User: The target is the Roadblock/LAMTOR2 domain-containing protein from Methanosarcinales.

Target sequence: MANIQDSLSEILKELKNTGDIEASVISSNQGLVMVSDVPENVPEARLGAYTATIMGSAKTVMEEIQKNPPNMLIIRSPDAITIIMEAGKLAILSSLFRDEMNIGLVIVEMEKACRKISKILE

Starting minibinder: SPLKELEEILKYWLNGDKEKAVELMRKLQKKVKNNPRAVKLVKAVLSFMNQPAITGDTKEAYEAQKKYAYEHMPKEDAEKVIKMAEGLV

The two are predicted to dock like this:
């Protein structure tokens, strides 16, 4: 039986094999990295911490305007898109890709990955 | 033809089976990556599939999708994509 870390790593490998995703991180709600699939020069621990901070701030913004908490954030820059998505109650999935034309596909693929992550952790 | 495969993809997408639509679109993208006309048709359907993520499902978003189709492919292909989308709604 694969351990939790191996099972989560396989999910990231499958997500990358969809064809657009270049990097992904699964982290706790507090920003601790559980598994990652990132280039070697990427400081994954800091990315985990920043991801949790960004999601926490977004939750506060939505709460202050009396709306439900967000479950997904989209960060667009001229050369990349990062999507940060809650994976159940315990984890956050963050993925990086470039091709805006595929954003609808990537969102569905990440939602599927988040359901798998949630099943493993919960 | 890619148009028949795109019609199937849109059918799944509009009926709520978005995972199946995405699976089929990924396979089609790989199949036609070297066919410029087919890539333009795929991009038109992708534009429709992207609308919920960007603008939601509104009449304004649908009109923008139709404009994209007419701007990026021959008129007869654009009309077929639009007819497929209208027939499933």
């Amino acid at each position: 039986m694969a351990n939790i870390q191996d099972s989560l790593s396989e999910i990231l490998k499958e997500l990358k094999n969809t064809g657009d995703i270049e990097a992904s991180v699964i982290s706790s709600n507090q920003g601790l990295v559980m598994v990652s699939d990132v280039p070697e020069n990427v400081p994954e621990a800091r990315l985990g911490a920043y991801t949790a901070t960004i999601m926490g701030s977004a939750k506060t913004v939505m709460e202050e305007i009396q709306k439900n908490p967000p479950n997904m954030l989209i960060i667009r820059s001229p050369d990349a898109i990062t999507i940060i998505m809650e994976a159940g109650k315990l984890a956050i999935l963050s993925s990086l890709f470039r091709d805006e034309m595929n954003i609808g596909l990537v969102i569905v693929e990440m939602e599927k990955a988040c359901r798998k992550i949630s099943k493993i952790l919960e | 033809s890619p148009l028949k495969e795109l019609e199937e993809i849109l059918k799944y997408w509009l009926n709520g089976d978005k995972e199946k639509a995405v699976e089929l679109m990924r396979k089609l993208q790989k199949k036609v990556k070297n066919n410029p006309r087919a890539v333009k048709l795929v991009k038109a359907v992708l534009s429709f599939m992207n609308q919920p993520a960007i603008t939601g499902d509104t009449k304004e978003a649908y009109e923008a999708q139709k404009k994209y189709a007419y701007e990026h492919m021959p008129k007869e292909d654009a009309e077929k994509v639009i007819k497929m989308a209208e027939g499933l709604v």

Advisor: All structures and binding outcomes here are computed predictions, with no experimental measurements behind them.

User: How does a candidate with the binder replacements S47W and E60L compare with the starting design in predicted affinity?

Advisor: It is predicted to outperform it by far, and becomes the reference. On helix 3, S47 only grazes target M101, whereas the larger tryptophan rests against it. Position 60, on helix 4, makes no lasting target contact with either side chain. Extra nonpolar contact may help, but the two effects cannot be separated.

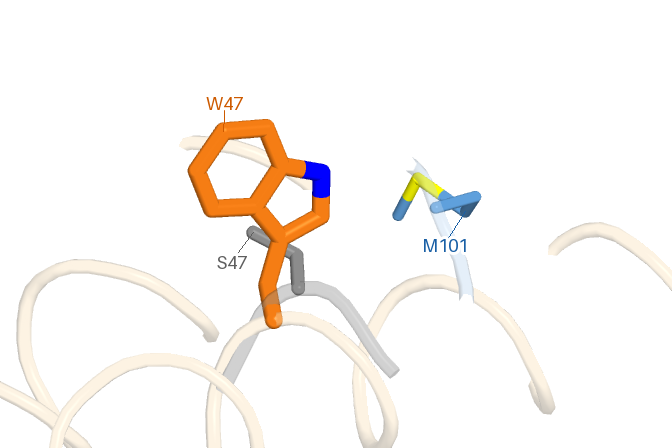
S47W beside target M101, with the old side chain gray, the new one orange and target residues blue. These views use one predicted model apiece and draw its polar contacts as dashes; some don't hold up in repeat predictions, and the text doesn't count them.

User: Judge W47S with Q51T: does predicted binding drop?

Advisor: No, it climbs, and this candidate is the new reference, keeping L60 and T51. The restored serine again only brushes target M101, and position 51 on helix 3 has no persistent target contact before or after. The tryptophan is evidently dispensable here, and the contacts don't explain the gain.

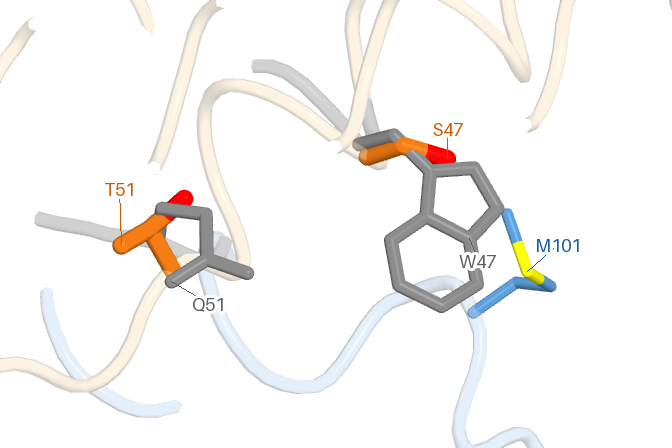
W47S and Q51T, shown with target M101.

User: What is the expected binding outcome of K18F?

Advisor: Probably diminished binding, so the reference stays. Lysine and phenylalanine at this helix 2 position both lie against target V108, but binder R26 loses its hydrogen bond to the backbone of target T18. The rigid ring may shift how the helix sits.

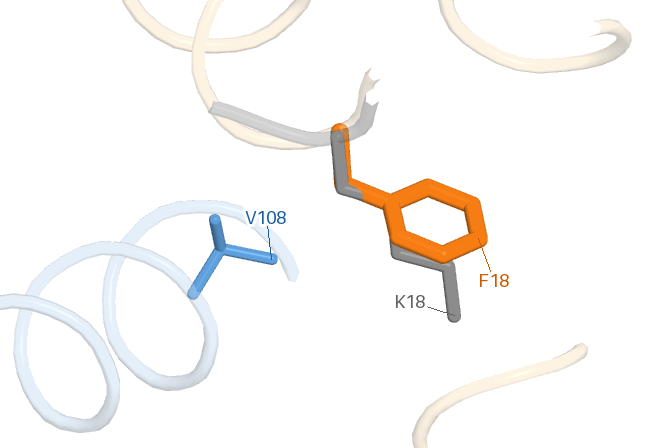
K18F next to target V108.

User: Pick the word for the predicted binding of R26K with Y68F: stronger or weaker?

Advisor: Much weaker. R26 on helix 2 forms salt bridges with target D20 and E109, hydrogen-bonds to the T18 backbone and leans on L105. Lysine keeps only the E109 bridge and a bond to T18, perhaps because its single amino group cannot serve as many partners. On helix 4, F68 meets target M101 more fully than tyrosine does, while binder M49 and N50 lose contact with target L105 and I103, respectively. Either replacement could contribute.

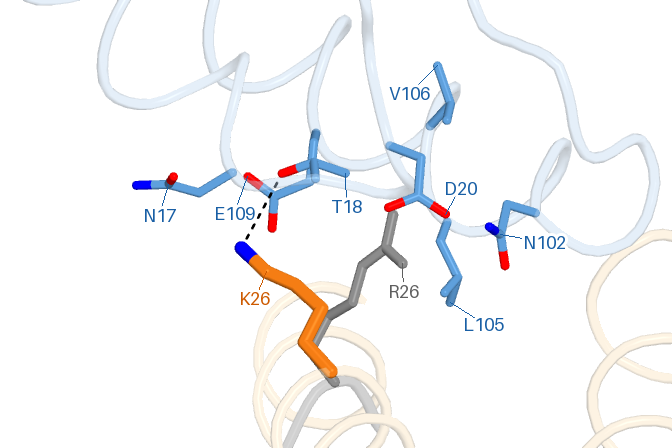
R26K among target residues including T18, D20, L105 and E109.

User: How does E19Q with M25V compare with the reference in modelled affinity?

Advisor: It is predicted to fall far short. Both positions are on helix 2. Neutral Q19 still touches target K112 and adds contact with V108, including a backbone hydrogen bond, but gives up the salt bridge to R115. The shorter V25 still reaches target L105. Binder E23 gains a bridge to target K112, while R26 loses its bond to target T18. The missing charge is one plausible cause.

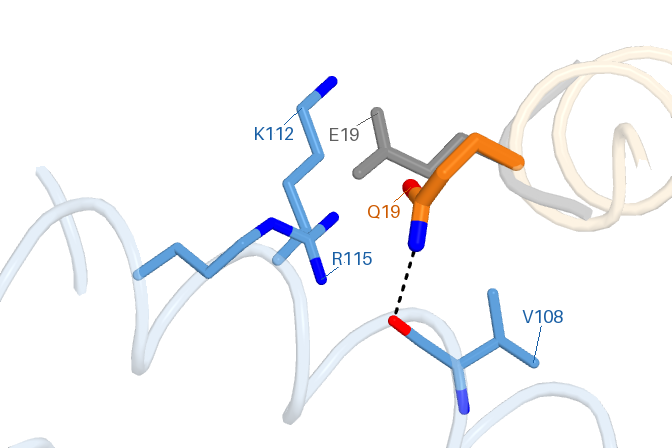
E19Q with target V108, K112 and R115.

User: Judge R26Q with N50Q: does computed binding drop?

Advisor: Yes, it drops sharply, and the binder cannot be placed reliably on the target. In the reference, R26 bridges target D20 and E109, while N50 on helix 3 hydrogen-bonds to the backbone of target M101 and G104. Removing the charge from one and lengthening the other plausibly disturbs both anchors.

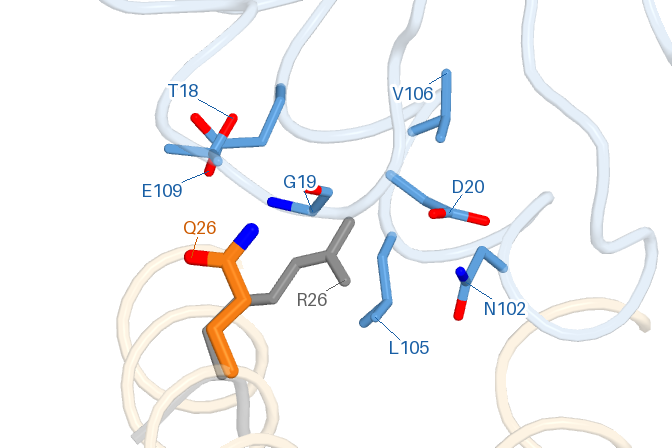
R26Q with the target around T18, D20, L105 and E109.

User: What is the expected outcome of V22L with L46I?

Advisor: Probably greatly diminished binding, with no trustworthy placement to read new contacts from. In the reference, V22 on helix 2 nestles among target L105, V108 and E109, and L46 on helix 3 also meets L105. Both replacements stay hydrophobic, which suggests that size or branching matters at one or both sites.

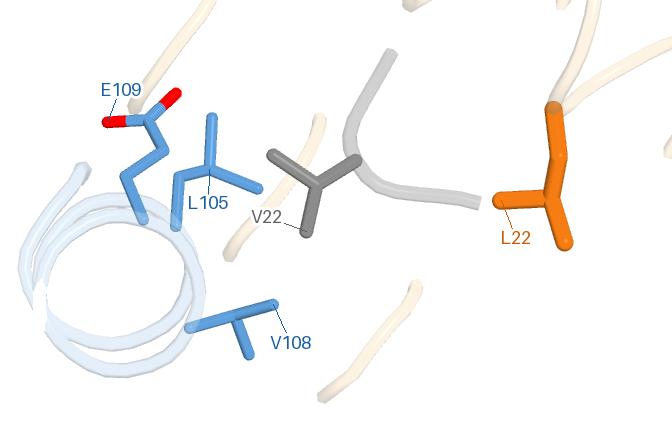
V22L laid onto the earlier design's pose, with target L105, V108 and E109.

User: Is P52N predicted to bind more strongly or more weakly?

Advisor: More strongly, and N52 is carried into the new reference. Neither side chain at this helix 3 position keeps contact with the target, but binder A53 now touches target I107 and binder I54 touches target I103. Removing proline's backbone constraint may let these neighbors settle onto the hydrophobic surface.

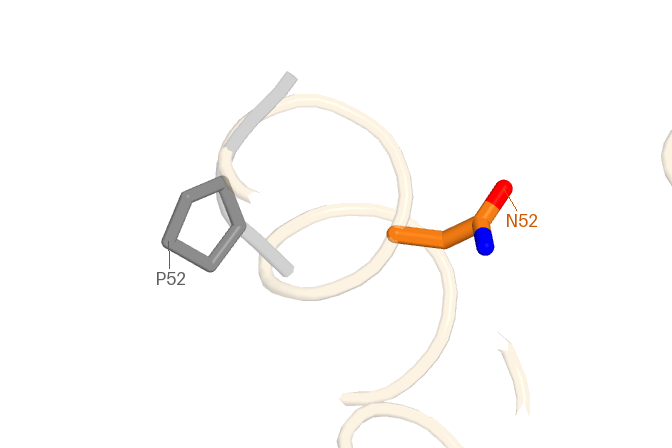
P52N, with the old binder laid onto the new pose and no target residue near enough to draw.

User: How does K18R compare with the reference in predicted affinity?

Advisor: It matches closely in the prediction and is not adopted. Arginine lies against target V108 as lysine does, presumably using a similar flexible stalk.

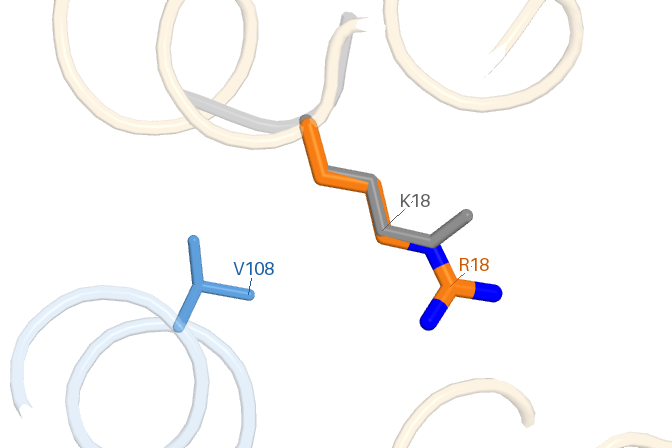
K18R next to target V108.

User: Judge K18D with M49Q: does predicted binding drop?

Advisor: Yes, it drops. D18 still touches target V108 but brings a negative charge close to E111. On helix 3, M49 rests on target L105, whereas polar Q49 only skims G104 and L105. Binder R26 also loses its bond to target T18, and N50 its contact with target I103. Repulsion and poorer hydrophobic contact are both plausible causes.

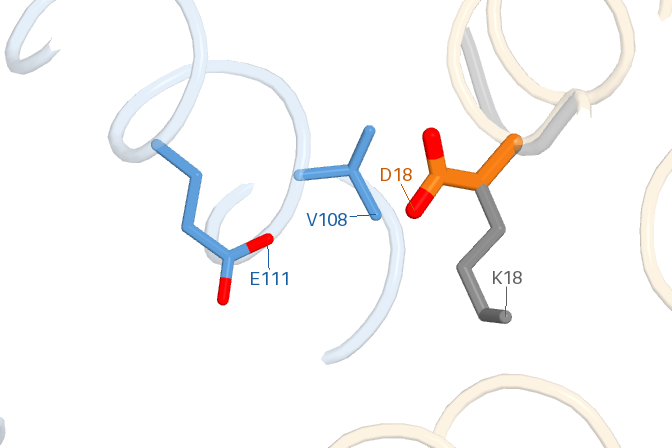
K18D with target V108 and E111.

User: What is the expected outcome of N15A?

Advisor: Probably unchanged binding, so N15 stays. This helix 1 position has no sustained target contact with either residue, so trimming its amide seems to cost the interface nothing.

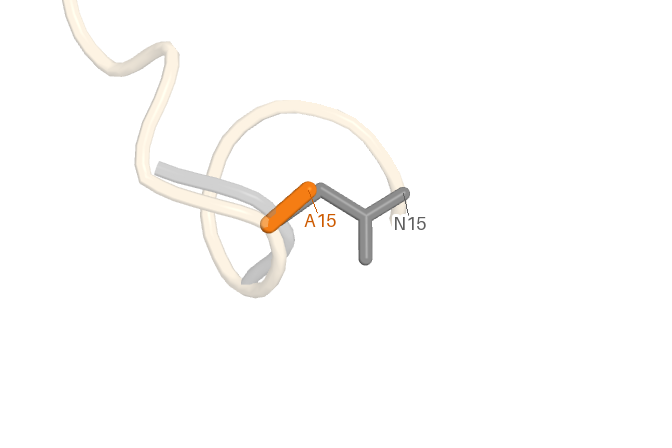
N15A, with no target residue near enough to draw.

User: Stronger or weaker predicted binding for E19D with L46F?

Advisor: Weaker. The shorter D19 preserves both the contact with target K112 and the salt bridge to R115, and F46 touches target M101 as well as L105. The contacts don't account for the loss, though a strained bridge or a crowded ring could.

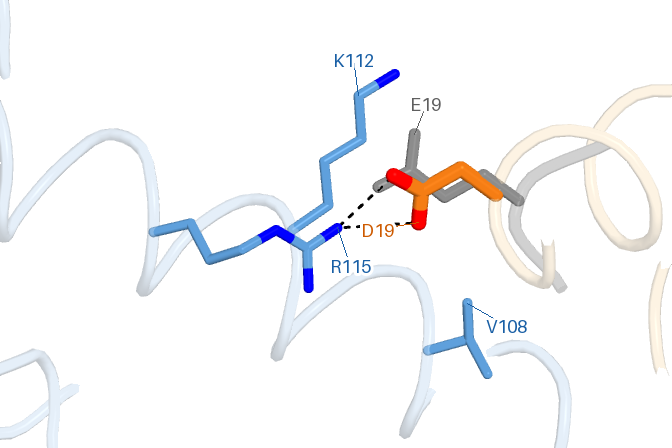
E19D with target V108, K112 and R115.

User: How does K18L with K43R compare with the reference in computed affinity?

Advisor: It is predicted to be about level, and neither replacement is kept. L18 maintains the contact with target V108, and R43 on helix 3 lies against target M101 as lysine does. Position 18 apparently can do without a positive charge.

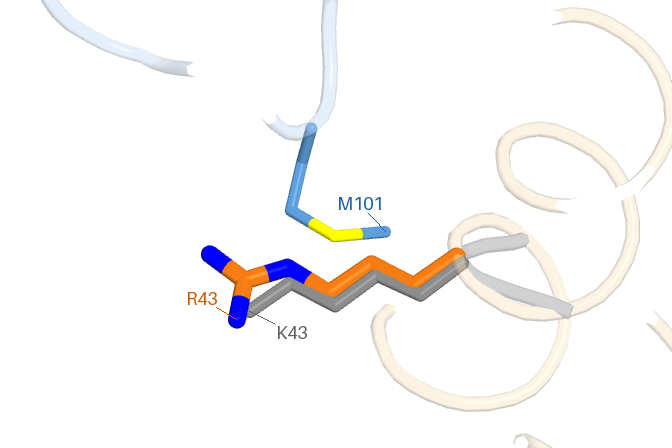
K43R beside target M101.

User: Judge A53I: does modelled binding drop?

Advisor: No, it holds steady, and the reference stands. Alanine and isoleucine at this helix 3 position both touch target I107. There seems to be room for the larger side chain, but it finds no new partner.

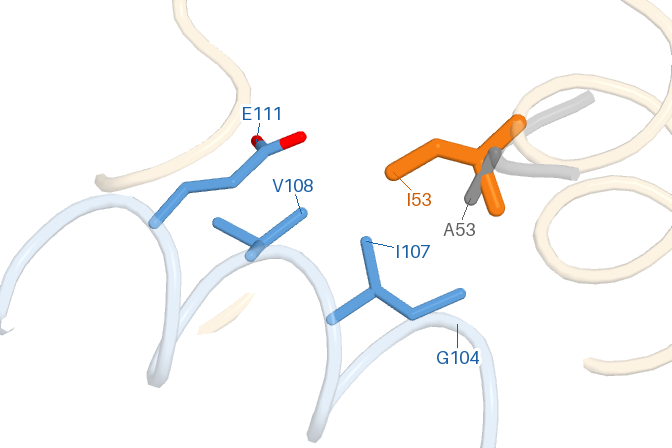
A53I with target G104, I107, V108 and E111.

User: What is the expected outcome of R26Q alone?

Advisor: Probably diminished binding. Glutamine retains the hydrogen bond to the target's T18 backbone but loses both salt bridges, to D20 and E109, and the L105 contact. Binder L46 gains contact with target M101, and N50 a bond to the target's E100 backbone, without making up for it. The steeper fall with N50Q suggests that replacement adds its own cost, although that candidate also still has P52.

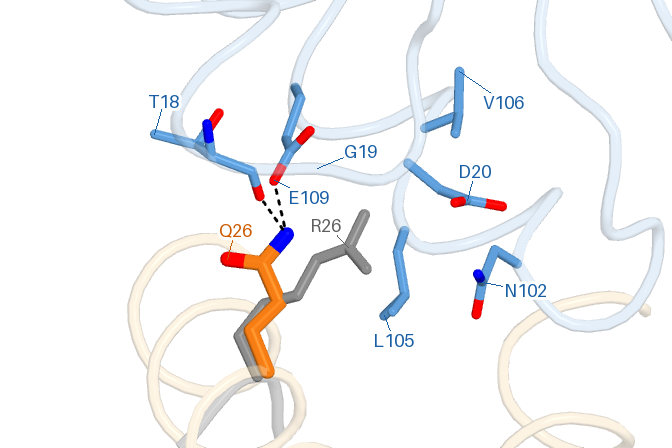
R26Q with the target around T18, D20, L105 and E109.

User: Stronger or weaker predicted binding for E19L with M49W?

Advisor: Weaker. L19 lies against target V108 and K112 but cannot pair with R115, while the bulkier W49 still meets target L105. Binder L46 adds contact with target M101, and N50 adds bonds to the backbone of target E100 and I103. The lost salt bridge may outweigh these gains, or the tryptophan may fit poorly.

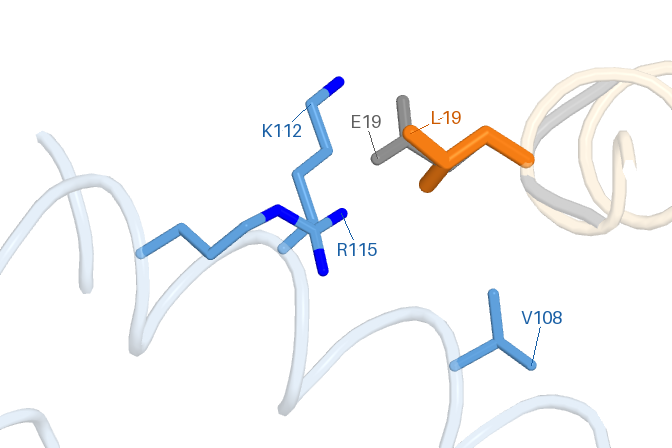
E19L with target V108, K112 and R115.

User: How does R26T compare with the reference in predicted affinity?

Advisor: It is expected to fall far short. Threonine only grazes target N17 and T18, giving up both salt bridges, the backbone hydrogen bond and the L105 contact. Binder L46 and N50 gain the same contacts as with R26Q. The loss is larger than with glutamine, perhaps because threonine is too short to keep even the T18 bond.

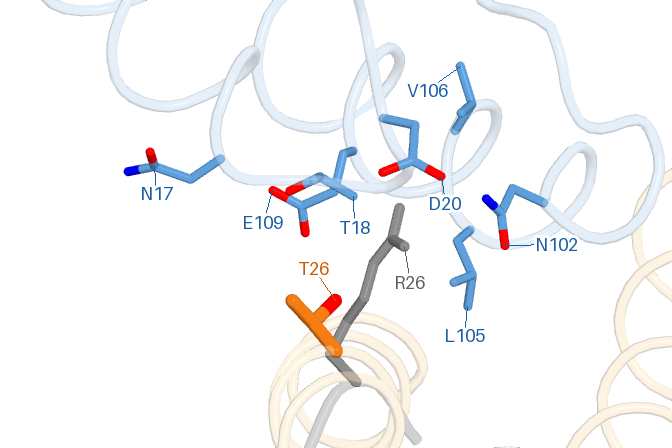
R26T among target residues including N17, T18, D20 and E109.

User: Judge N50L with A53I: does predicted binding drop?

Advisor: Yes, it drops steeply. L50 still touches target I103, but its side chain cannot hydrogen-bond to the backbone of M101 and G104. I53 stays against target I107, binder I54 loses target I103, and L46 gains target M101. Since A53I alone makes little difference, N50L is the likely cause, presumably by leaving those backbone groups unpaired.

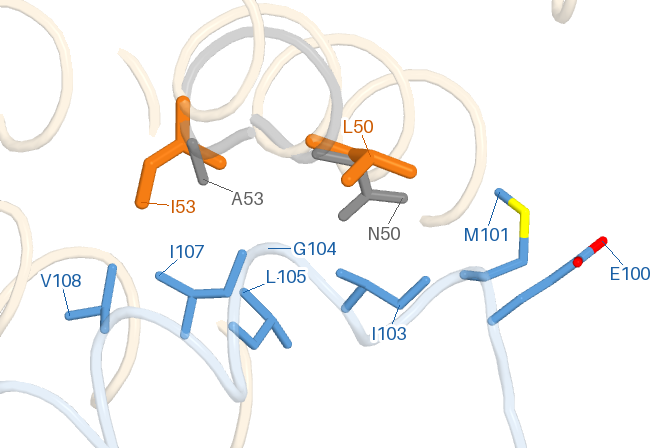
N50L and A53I with target residues including M101, I103, G104 and I107.

User: Which design is best overall?

Advisor: The P52N candidate, which carries Q51T, P52N and E60L. It is predicted to bind far better than the start, with a confidently modelled interface, although none of those three residues stays in contact with the target.

Its sequence: SPLKELEEILKYWLNGDKEKAVELMRKLQKKVKNNPRAVKLVKAVLSFMNTNAITGDTKLAYEAQKKYAYEHMPKEDAEKVIKMAEGLV

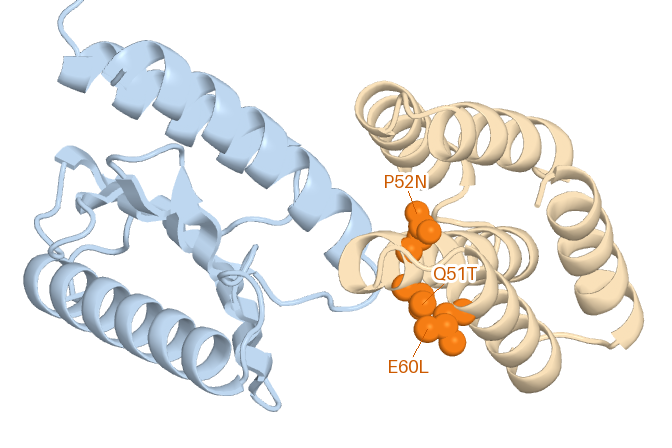
The whole final complex, with the target pale blue, the binder pale orange and side chains that differ from the start as orange spheres.

User: What does this target want from a binder?

Advisor: The predictions favor hydrophobic cover for the target helix bearing I103, L105, I107 and V108. Binder V22, M25, L46 and M49 gather around L105, W13 and K18 meet V108, and A53 and I54 reach I107 and I103, apparently helped by having no proline at 52. Candidates altering 22, 25, 46 or 49 all fare worse, though always with a second replacement.

Around that patch, they favor precisely placed polar groups. The best supported are arginine at binder 26, reaching target D20, E109 and the T18 backbone, and asparagine at 50, bonding to the backbone of target M101 and G104. Glutamate at 19, paired with target R115, also looks preferable, on evidence from double replacements only. Binder Q29 bonds to target N102 but is untested.

Binder positions 15, 43 and 53 tolerate the replacements tried, and 18 accepts lysine, arginine or leucine. The predictions argue against phenylalanine at 18, probably against an acid there near target E111, and against trading the polar anchors at 26 and 50 for shorter, less polar or differently shaped side chains.